# Substitutions in a minibinder against a DUF4304 protein

The target is a DUF4304 domain-containing protein from Sphingomonas sp. LM7: MESKFKQVLAATSTTLKAAGFTKRGTSFRRKYDDNIAIIDFQKSTDNSAQALKFTINLGVISSKLLSRWDPEKLPSKQTVWEAPLRERIGTLAYGEDRWWTVTSNEPVSAIENEVTNLIETCAVPFLDQHQSDNALIAMWKRGNSPGLTEGQRVRNLSLLEGAN

The starting binder has 82 residues: MERAVRRLLARVLSEDDIDLDSALRDFARHFPGVSERDFEVVQQFLKDMSESGGAAKNPAFRRQLEEILREIAEEEERRRRQ

This is the structural model for those sequences.
Amino acid sequence: MESKFKQVLAATSTTLKAAGFTKRGTSFRRKYDDNIAIIDFQKSTDNSAQALKFTINLGVISSKLLSRWDPEKLPSKQTVWEAPLRERIGTLAYGEDRWWTVTSNEPVSAIENEVTNLIETCAVPFLDQHQSDNALIAMWKRGNSPGLTEGQRVRNLSLLEGAN
Amino acid sequence: MERAVRRLLARVLSEDDIDLDSALRDFARHFPGVSERDFEVVQQFLKDMSESGGAAKNPAFRRQLEEILREIAEEEERRRRQ
């Protein structure tokens, strides 16, 4: 099942490389204006010899925000779980979580097609729209801060809008 | 509230298969003033953590959960002093 999962990664990699992403393990990262967009393939704990489950996480790391919050940390070392913008691809595309199951006895082509399509039509456009500090600020000013407590939203705004 | 944060972290990070209902009840008991929005943030983060392979051993998960809980604890302390 690992080989079929790797086929999904390979199919996705062509699209993501064209969009400026670099693959590192099961994550894809793109740097723009010092910020980092992340597309992260997450395997489930419920895997078996016959089945592998996975989902996809999206994230944006702001280098300016990170330097102001914790200046000893490097943006390049942060994961999607540390990103101040995090979103599951299924929530973005369908309004509900989406996991895929790769099995030994079924072809992986339907999964490849769905995943590639979601990445092209939902994930990359979402990251294009939100990878800048100005986009993050606008979003948080509207009260739109999925995955952040109210305290985190207020703090992140203060840090990102604050004087140099 | 620091002791409550540490106790909840220790519980969550020591379990391979987290009992989410019990963990959320424990959280709500220690942070009774938490807003519905912040409760939902904790709920979703714990769910995401339980679904990730090896999440309990991932330093990024630990750091982020700790940050979330500390922010909520600090807000609770501010509320109690007013």

The target site combines a loop running from Ser145 to Thr149, the aromatic rings of Trp81 and Trp99, and a polar stretch from Gln42 to Thr45. Its charges are mixed, with Arg86, Arg88 and Arg155 positive and Glu82, Asp97 and Glu150 negative. The binder approaches mainly through helices 3 and 5.

Every structure and binding outcome here comes from computation rather than experiment. Each variant is compared with its parent, the best design so far.

## p.Arg37Lys + p.Gln64Lys + p.Ile68Glu

Binder Arg37 hydrogen-bonds to target Ser145 and pairs with Glu150, while binder Gln64 and Ile68 only graze the site. Per the model, these substitutions probably leave recognition intact, and the parent stays. Lys37 has no steady contact, Glu68 bonds to target Gln152, and the pose shifts, so gains may offset losses.

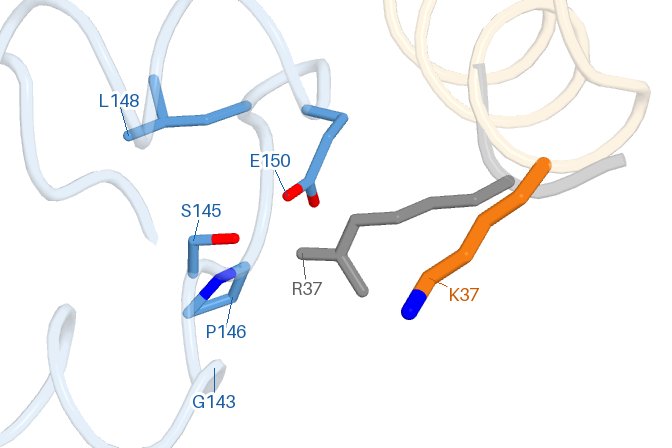
Position 37 in p.Arg37Lys, with the old side chain gray, the new one orange, and target residues including Ser145 and Glu150 blue. Only one of the repeated predictions is pictured each time, with dashes for its possible hydrogen bonds; only those that persist from model to model count as bonds in the text.

## p.Glu51Arg + p.Ala60Glu

Binder Glu51 forms a salt bridge with target Arg88, and binder Ala60 rests against target Glu82. According to the structural model, this pair greatly decreases binding and is dropped. Arg51 gains a bridge to target Asp97, but both new residues face like charges, at Arg88 and Glu82, suggesting repulsion.

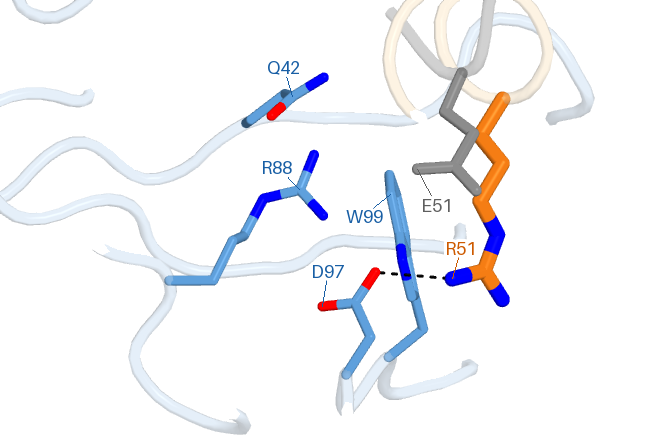
The p.Glu51Arg substitution beside target Arg88, Asp97 and Trp99.

## p.Asp48Asn

Binder Asp48, on helix 3, touches target Trp81 and pairs with Arg88. Against the parent, asparagine likely wins on predicted binding and is carried forward. It keeps the Trp81 contact and hydrogen-bonds to Arg88. A neutral amide may be cheaper to shield from water beside an aromatic ring.

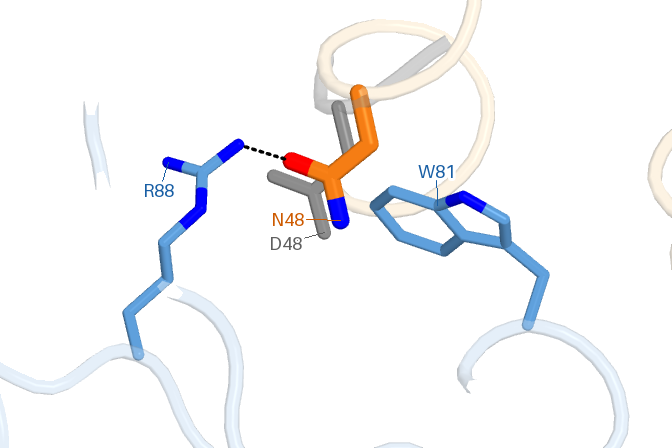
The p.Asp48Asn substitution with target Trp81 and Arg88.

## p.Arg63Gln + p.Glu67Asp

On helix 5, Arg63 pairs with target Glu82 near Lys73, and binder Glu67 pairs with target Arg155. Modelled recognition is probably unchanged, so the parent stays. Gln63 gives up both an attraction and a repulsion, which may cancel. Asp67 keeps its bridge and adds a bond to target Gln152.

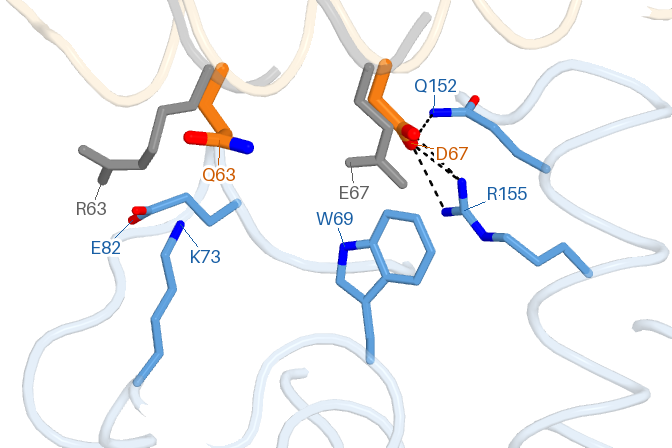
The p.Arg63Gln + p.Glu67Asp pair near target Lys73, Glu82, Gln152 and Arg155.

## p.Arg37Leu + p.Gln64Asn

Binder Arg37 holds target Ser145 and Glu150, while binder Gln64 brushes target Trp81. The structural model has this pair decreasing binding, and it is set aside. Asn64 bonds to the Trp81 backbone, but leucine cannot replace arginine's polar contacts, a plausible source of the loss.

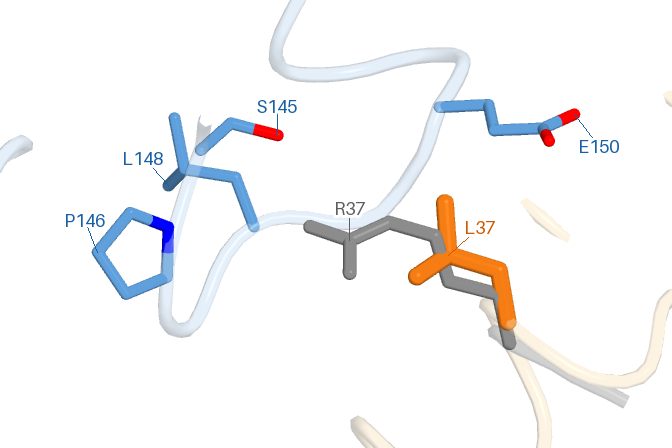
The p.Arg37Leu substitution beside target Ser145 and Glu150.

## p.Glu51Asp + p.Glu76Asn

Binder Glu51 contacts target Thr45, Arg88 and Trp99, whereas binder Glu76 has no steady partner. The variant likely loses to the parent on predicted binding and is dropped. Asp51 keeps the same partners and Asn76 gains none, so the contacts do not explain the result.

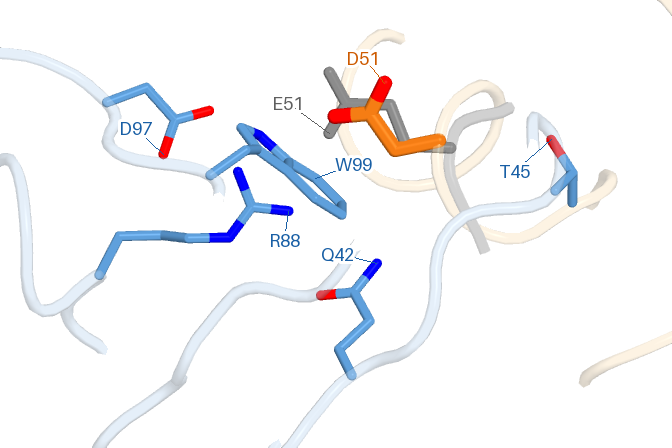
The p.Glu51Asp substitution among target Thr45, Arg88, Asp97 and Trp99.

## p.Ser52Asp

Ser52, in a binder loop, hydrogen-bonds to target Gln42. Per the model, aspartate probably impairs recognition, so serine stays. Asp52 touches Gln42 without bonding to it, perhaps leaving its charge poorly compensated in this parent.

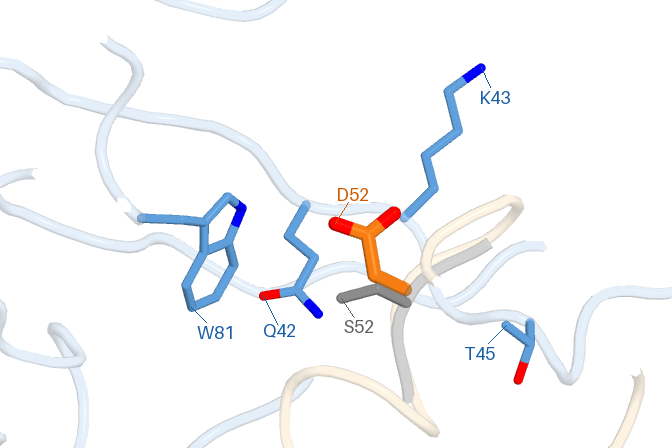
The p.Ser52Asp substitution near target Gln42, Lys43 and Thr45.

## p.Gly54Ser + p.Ala55Leu

Neither of these helix 4 residues steadily touches the target. According to the structural model, the pair increases binding, and the variant becomes the parent. Ser54 makes no lasting contact, while Leu55 lies against target Trp81, plausibly burying nonpolar surface. Elsewhere, binder Phe45 meets target Arg86 and binder Asn48 bonds to target Gln42, though binder Glu51 loses its bridge to target Arg88.

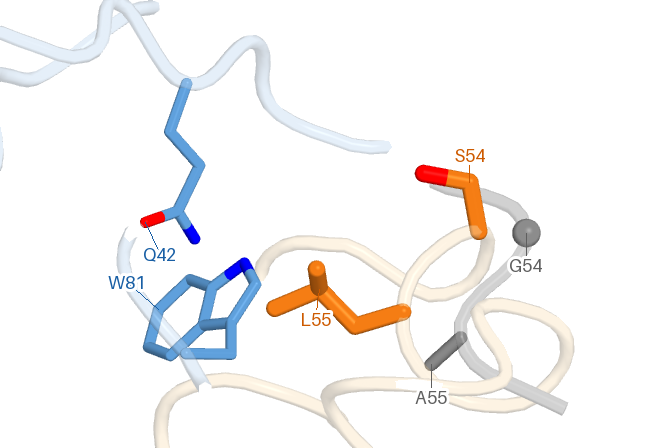
The p.Gly54Ser + p.Ala55Leu pair with target Gln42 and Trp81.

## p.Arg37Glu + p.Asn48Glu + p.Glu71Tyr

Binder Arg37 contacts target Ser145 and Glu150, binder Asn48 bonds to target Gln42 and Arg88, and binder Glu71 skims the surface. Against the parent, this set likely loses heavily on predicted binding and is dropped. The model cannot place it reliably, so repulsion between Glu37 and target Glu150 is only a conjecture.

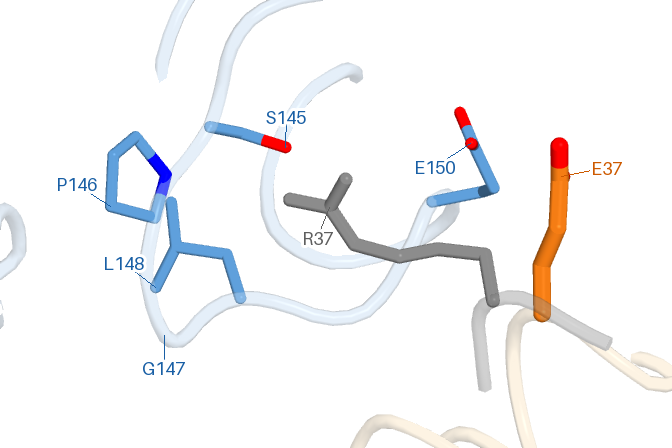
The p.Arg37Glu substitution, laid onto the parent's pose, near target Ser145 and Glu150.

## p.Arg37Lys + p.Ser52Asp

Binder Arg37 bonds to target Ser145, and binder Ser52 now bonds to target Gln42, Lys43 and Thr45. Per the model, the pair probably enhances recognition, and both are kept. Lys37 retains the bond to the Ser145 backbone, Asp52 bonds to Gln42 and the Thr45 backbone, and binder Gln64 gains bonds to target Trp81 and Gln152. Asp52 alone loses in an earlier parent, so its value seems to depend on context.

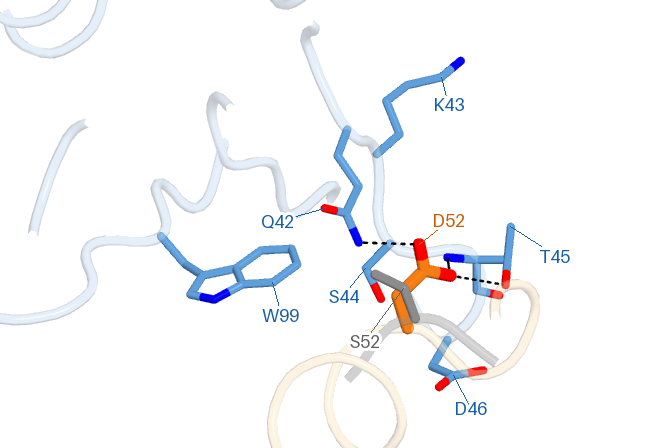
The p.Ser52Asp substitution beside target Gln42, Ser44 and Thr45.

## p.Ser54Val + p.Ile72Ala

Binder Ser54 now contacts target Thr45, and binder Ile72 leans on target Thr149. In the structural model, the pair decreases binding and is dropped. Both contacts vanish, as do hydrogen bonds from binder Asn48 and Gln64, so either substitution could be responsible.

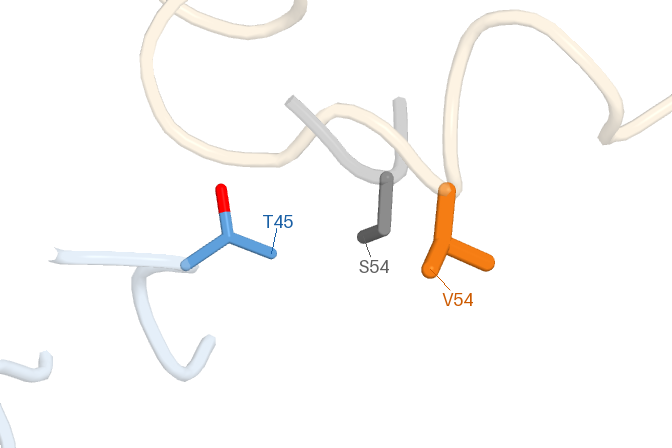
The p.Ser54Val substitution with target Thr45.

## p.Glu51Asp

Binder Glu51 now pairs with target Lys53 and contacts Ser44 and Trp99. Aspartate likely ties with the parent on predicted binding and is not adopted. It loses the bridge but keeps the other two contacts, suggesting that this ion pair contributes little.

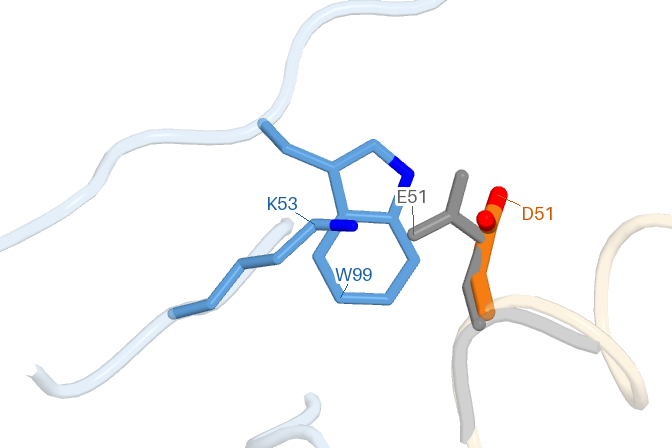
The p.Glu51Asp substitution with target Lys53 and Trp99.

## p.Asp38Tyr + p.Val41Gln

Binder Asp38 contacts target Thr149 and the Glu150 backbone, while binder Val41 nestles against target Gly147, Leu148 and Thr149. Per the model, the pair probably impairs recognition severely and is rejected. Tyr38 keeps its partners, but Gln41 trades the close fit for a bond to the Leu148 backbone, and binder Lys37 disengages. A poorer fit along this target loop is the likely cause.

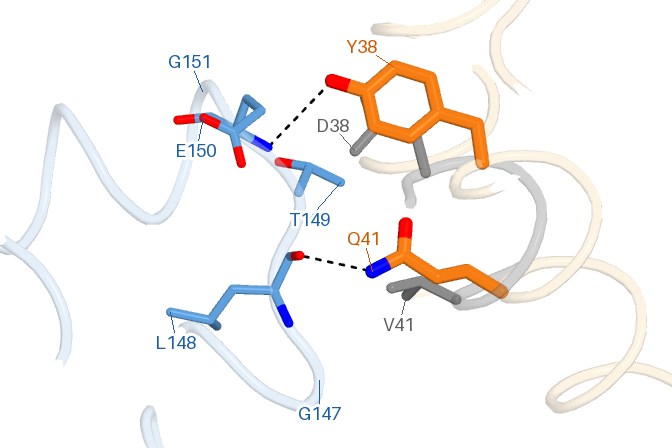
The p.Asp38Tyr + p.Val41Gln pair along target Gly147 to Gly151.

## p.Glu51Ala + p.Phe61Ile

Binder Glu51 contacts target Ser44, Lys53 and Trp99, and binder Phe61 sits against target Trp81. According to the structural model, binding falls sharply, and the parent stays. Ile61 still reaches Trp81, but Ala51 loses those partners and binder Leu55 leaves Trp81. Reduced cover of the tryptophans may matter, although binder Asp52 now touches Trp99.

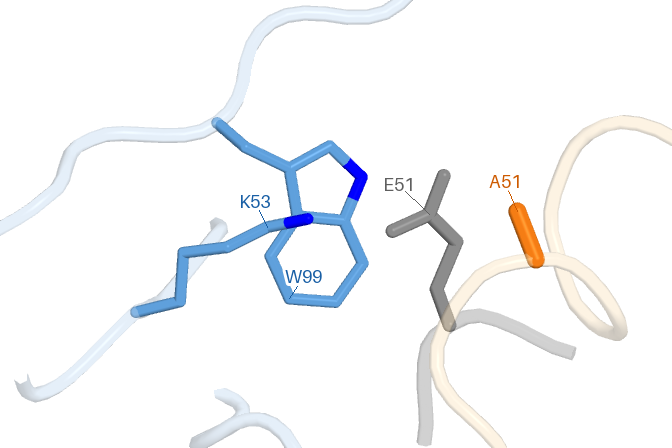
The p.Glu51Ala substitution near target Lys53 and Trp99.

## p.Gly53Arg + p.Glu67Asp + p.Glu71Thr

Binder Gly53 and Glu71 make only glancing contacts, while binder Glu67 pairs with target Arg155. Against the parent, the set likely wins on predicted binding and is carried forward. The Arg53 backbone bonds to target Thr45, and Asp67 keeps its bridge while bonding to target Gln152. Thr71 bonds to target Thr149 and fits against Gly151 and Gln152. Short polar side chains may suit this patch, though no substitution is isolated.

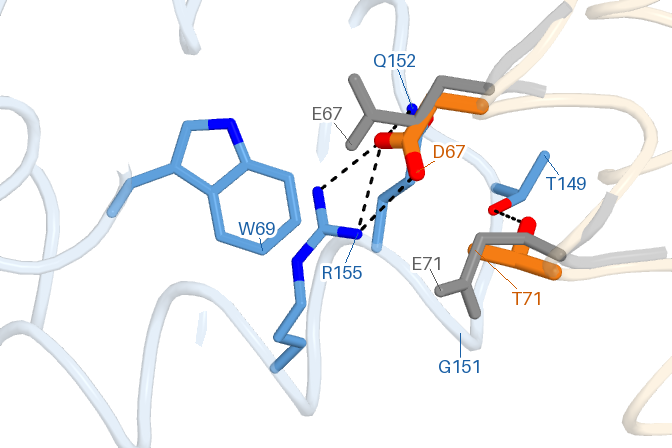
The p.Glu67Asp + p.Glu71Thr substitutions near target Thr149, Gln152 and Arg155.

## p.Lys37Arg + p.Phe61Ile

Binder Lys37 contacts target Ser145 and Glu150, and binder Phe61 meets target Trp81. Per the model, recognition probably stays intact, and the parent is retained. Arg37 bonds to Ser145 and pairs with Glu150 but nears target Arg153, while Ile61 still touches Trp81. Isoleucine thus seems tolerable, pointing toward Ala51 in the earlier loss.

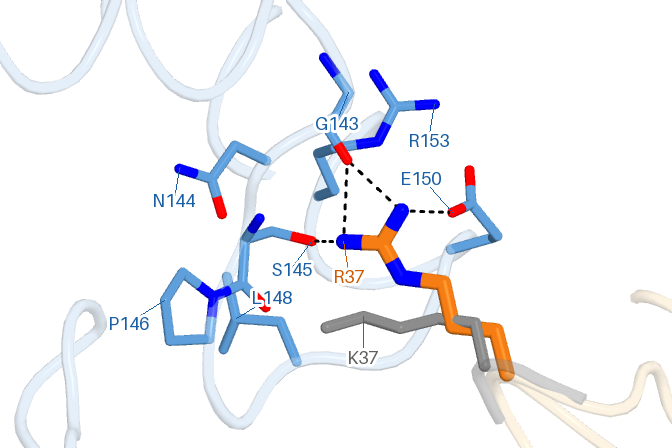
The p.Lys37Arg substitution among target Gly143, Ser145, Glu150 and Arg153.

## p.Val41Pro + p.Phe45Trp + p.Ala60Val

Binder Val41, Phe45 and Ala60 touch the target's Gly147 to Thr149 stretch, Arg86 and Glu82, respectively. According to the structural model, the set greatly decreases binding and is dropped. Pro41 and Val60 keep their partners, but Trp45 leaves Arg86 and binder Arg63 loses Glu82. Proline may strain helix 3, or tryptophan may fit poorly.

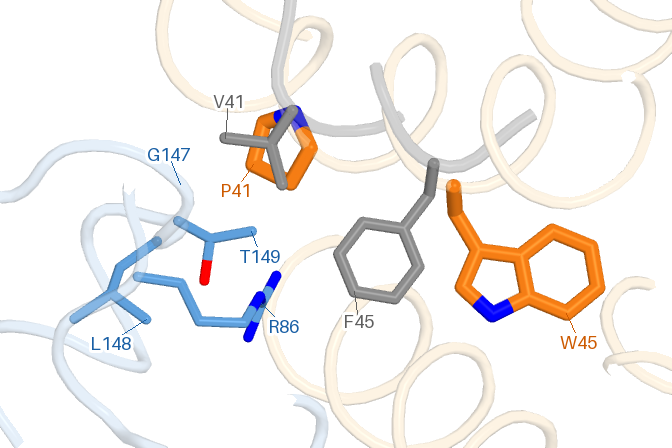
The p.Val41Pro + p.Phe45Trp substitutions with target Arg86 and Gly147 to Thr149.

## The resulting design

The best design carries p.Arg37Lys + p.Asp48Asn + p.Ser52Asp + p.Gly53Arg + p.Gly54Ser + p.Ala55Leu + p.Glu67Asp + p.Glu71Thr and is predicted to bind far better than the start, with a confidently modelled interface.

Its sequence is: MERAVRRLLARVLSEDDIDLDSALRDFARHFPGVSEKDFEVVQQFLKNMSEDRSLAKNPAFRRQLEDILRTIAEEEERRRRQ

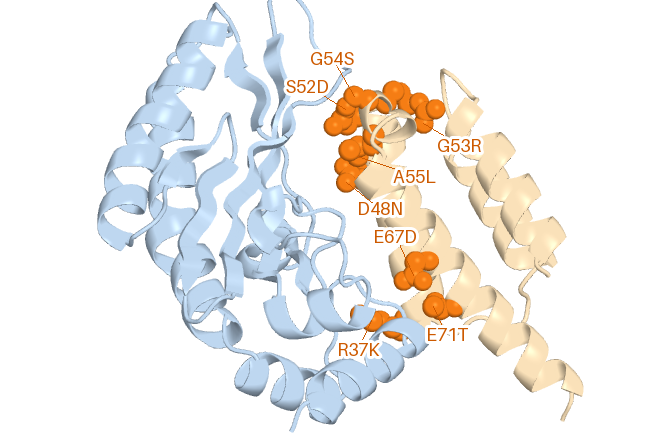
The final complex, with the target pale blue, the binder pale orange and side chains that differ from the start as orange spheres.

## What the target wants

Along the target's Ser145 to Glu150 stretch, the predictions favor lysine or arginine at binder position 37, with Asp38, a compact nonpolar Val41 and Ile72 retained. Target Trp81 suits hydrophobic side chains at binder positions 55 and 61, and target Arg86 accommodates binder Phe45.

Among polar contacts, they favor a neutral amide at binder position 48, the only gain traced to a single substitution. Binder position 51 appears to need an acidic side chain that reaches target Trp99, while Asp52 depends on its surroundings. Short polar residues at binder positions 67 and 71 suit target Thr149, Gln152 and Arg155.

The predictions argue against like charges facing target Glu82, Arg88 or Glu150. They also disfavor leucine at binder position 37, glutamine or proline at 41, tryptophan at 45, and alanine at 51 or 72, although each of these cautions rests on substitutions made in combination.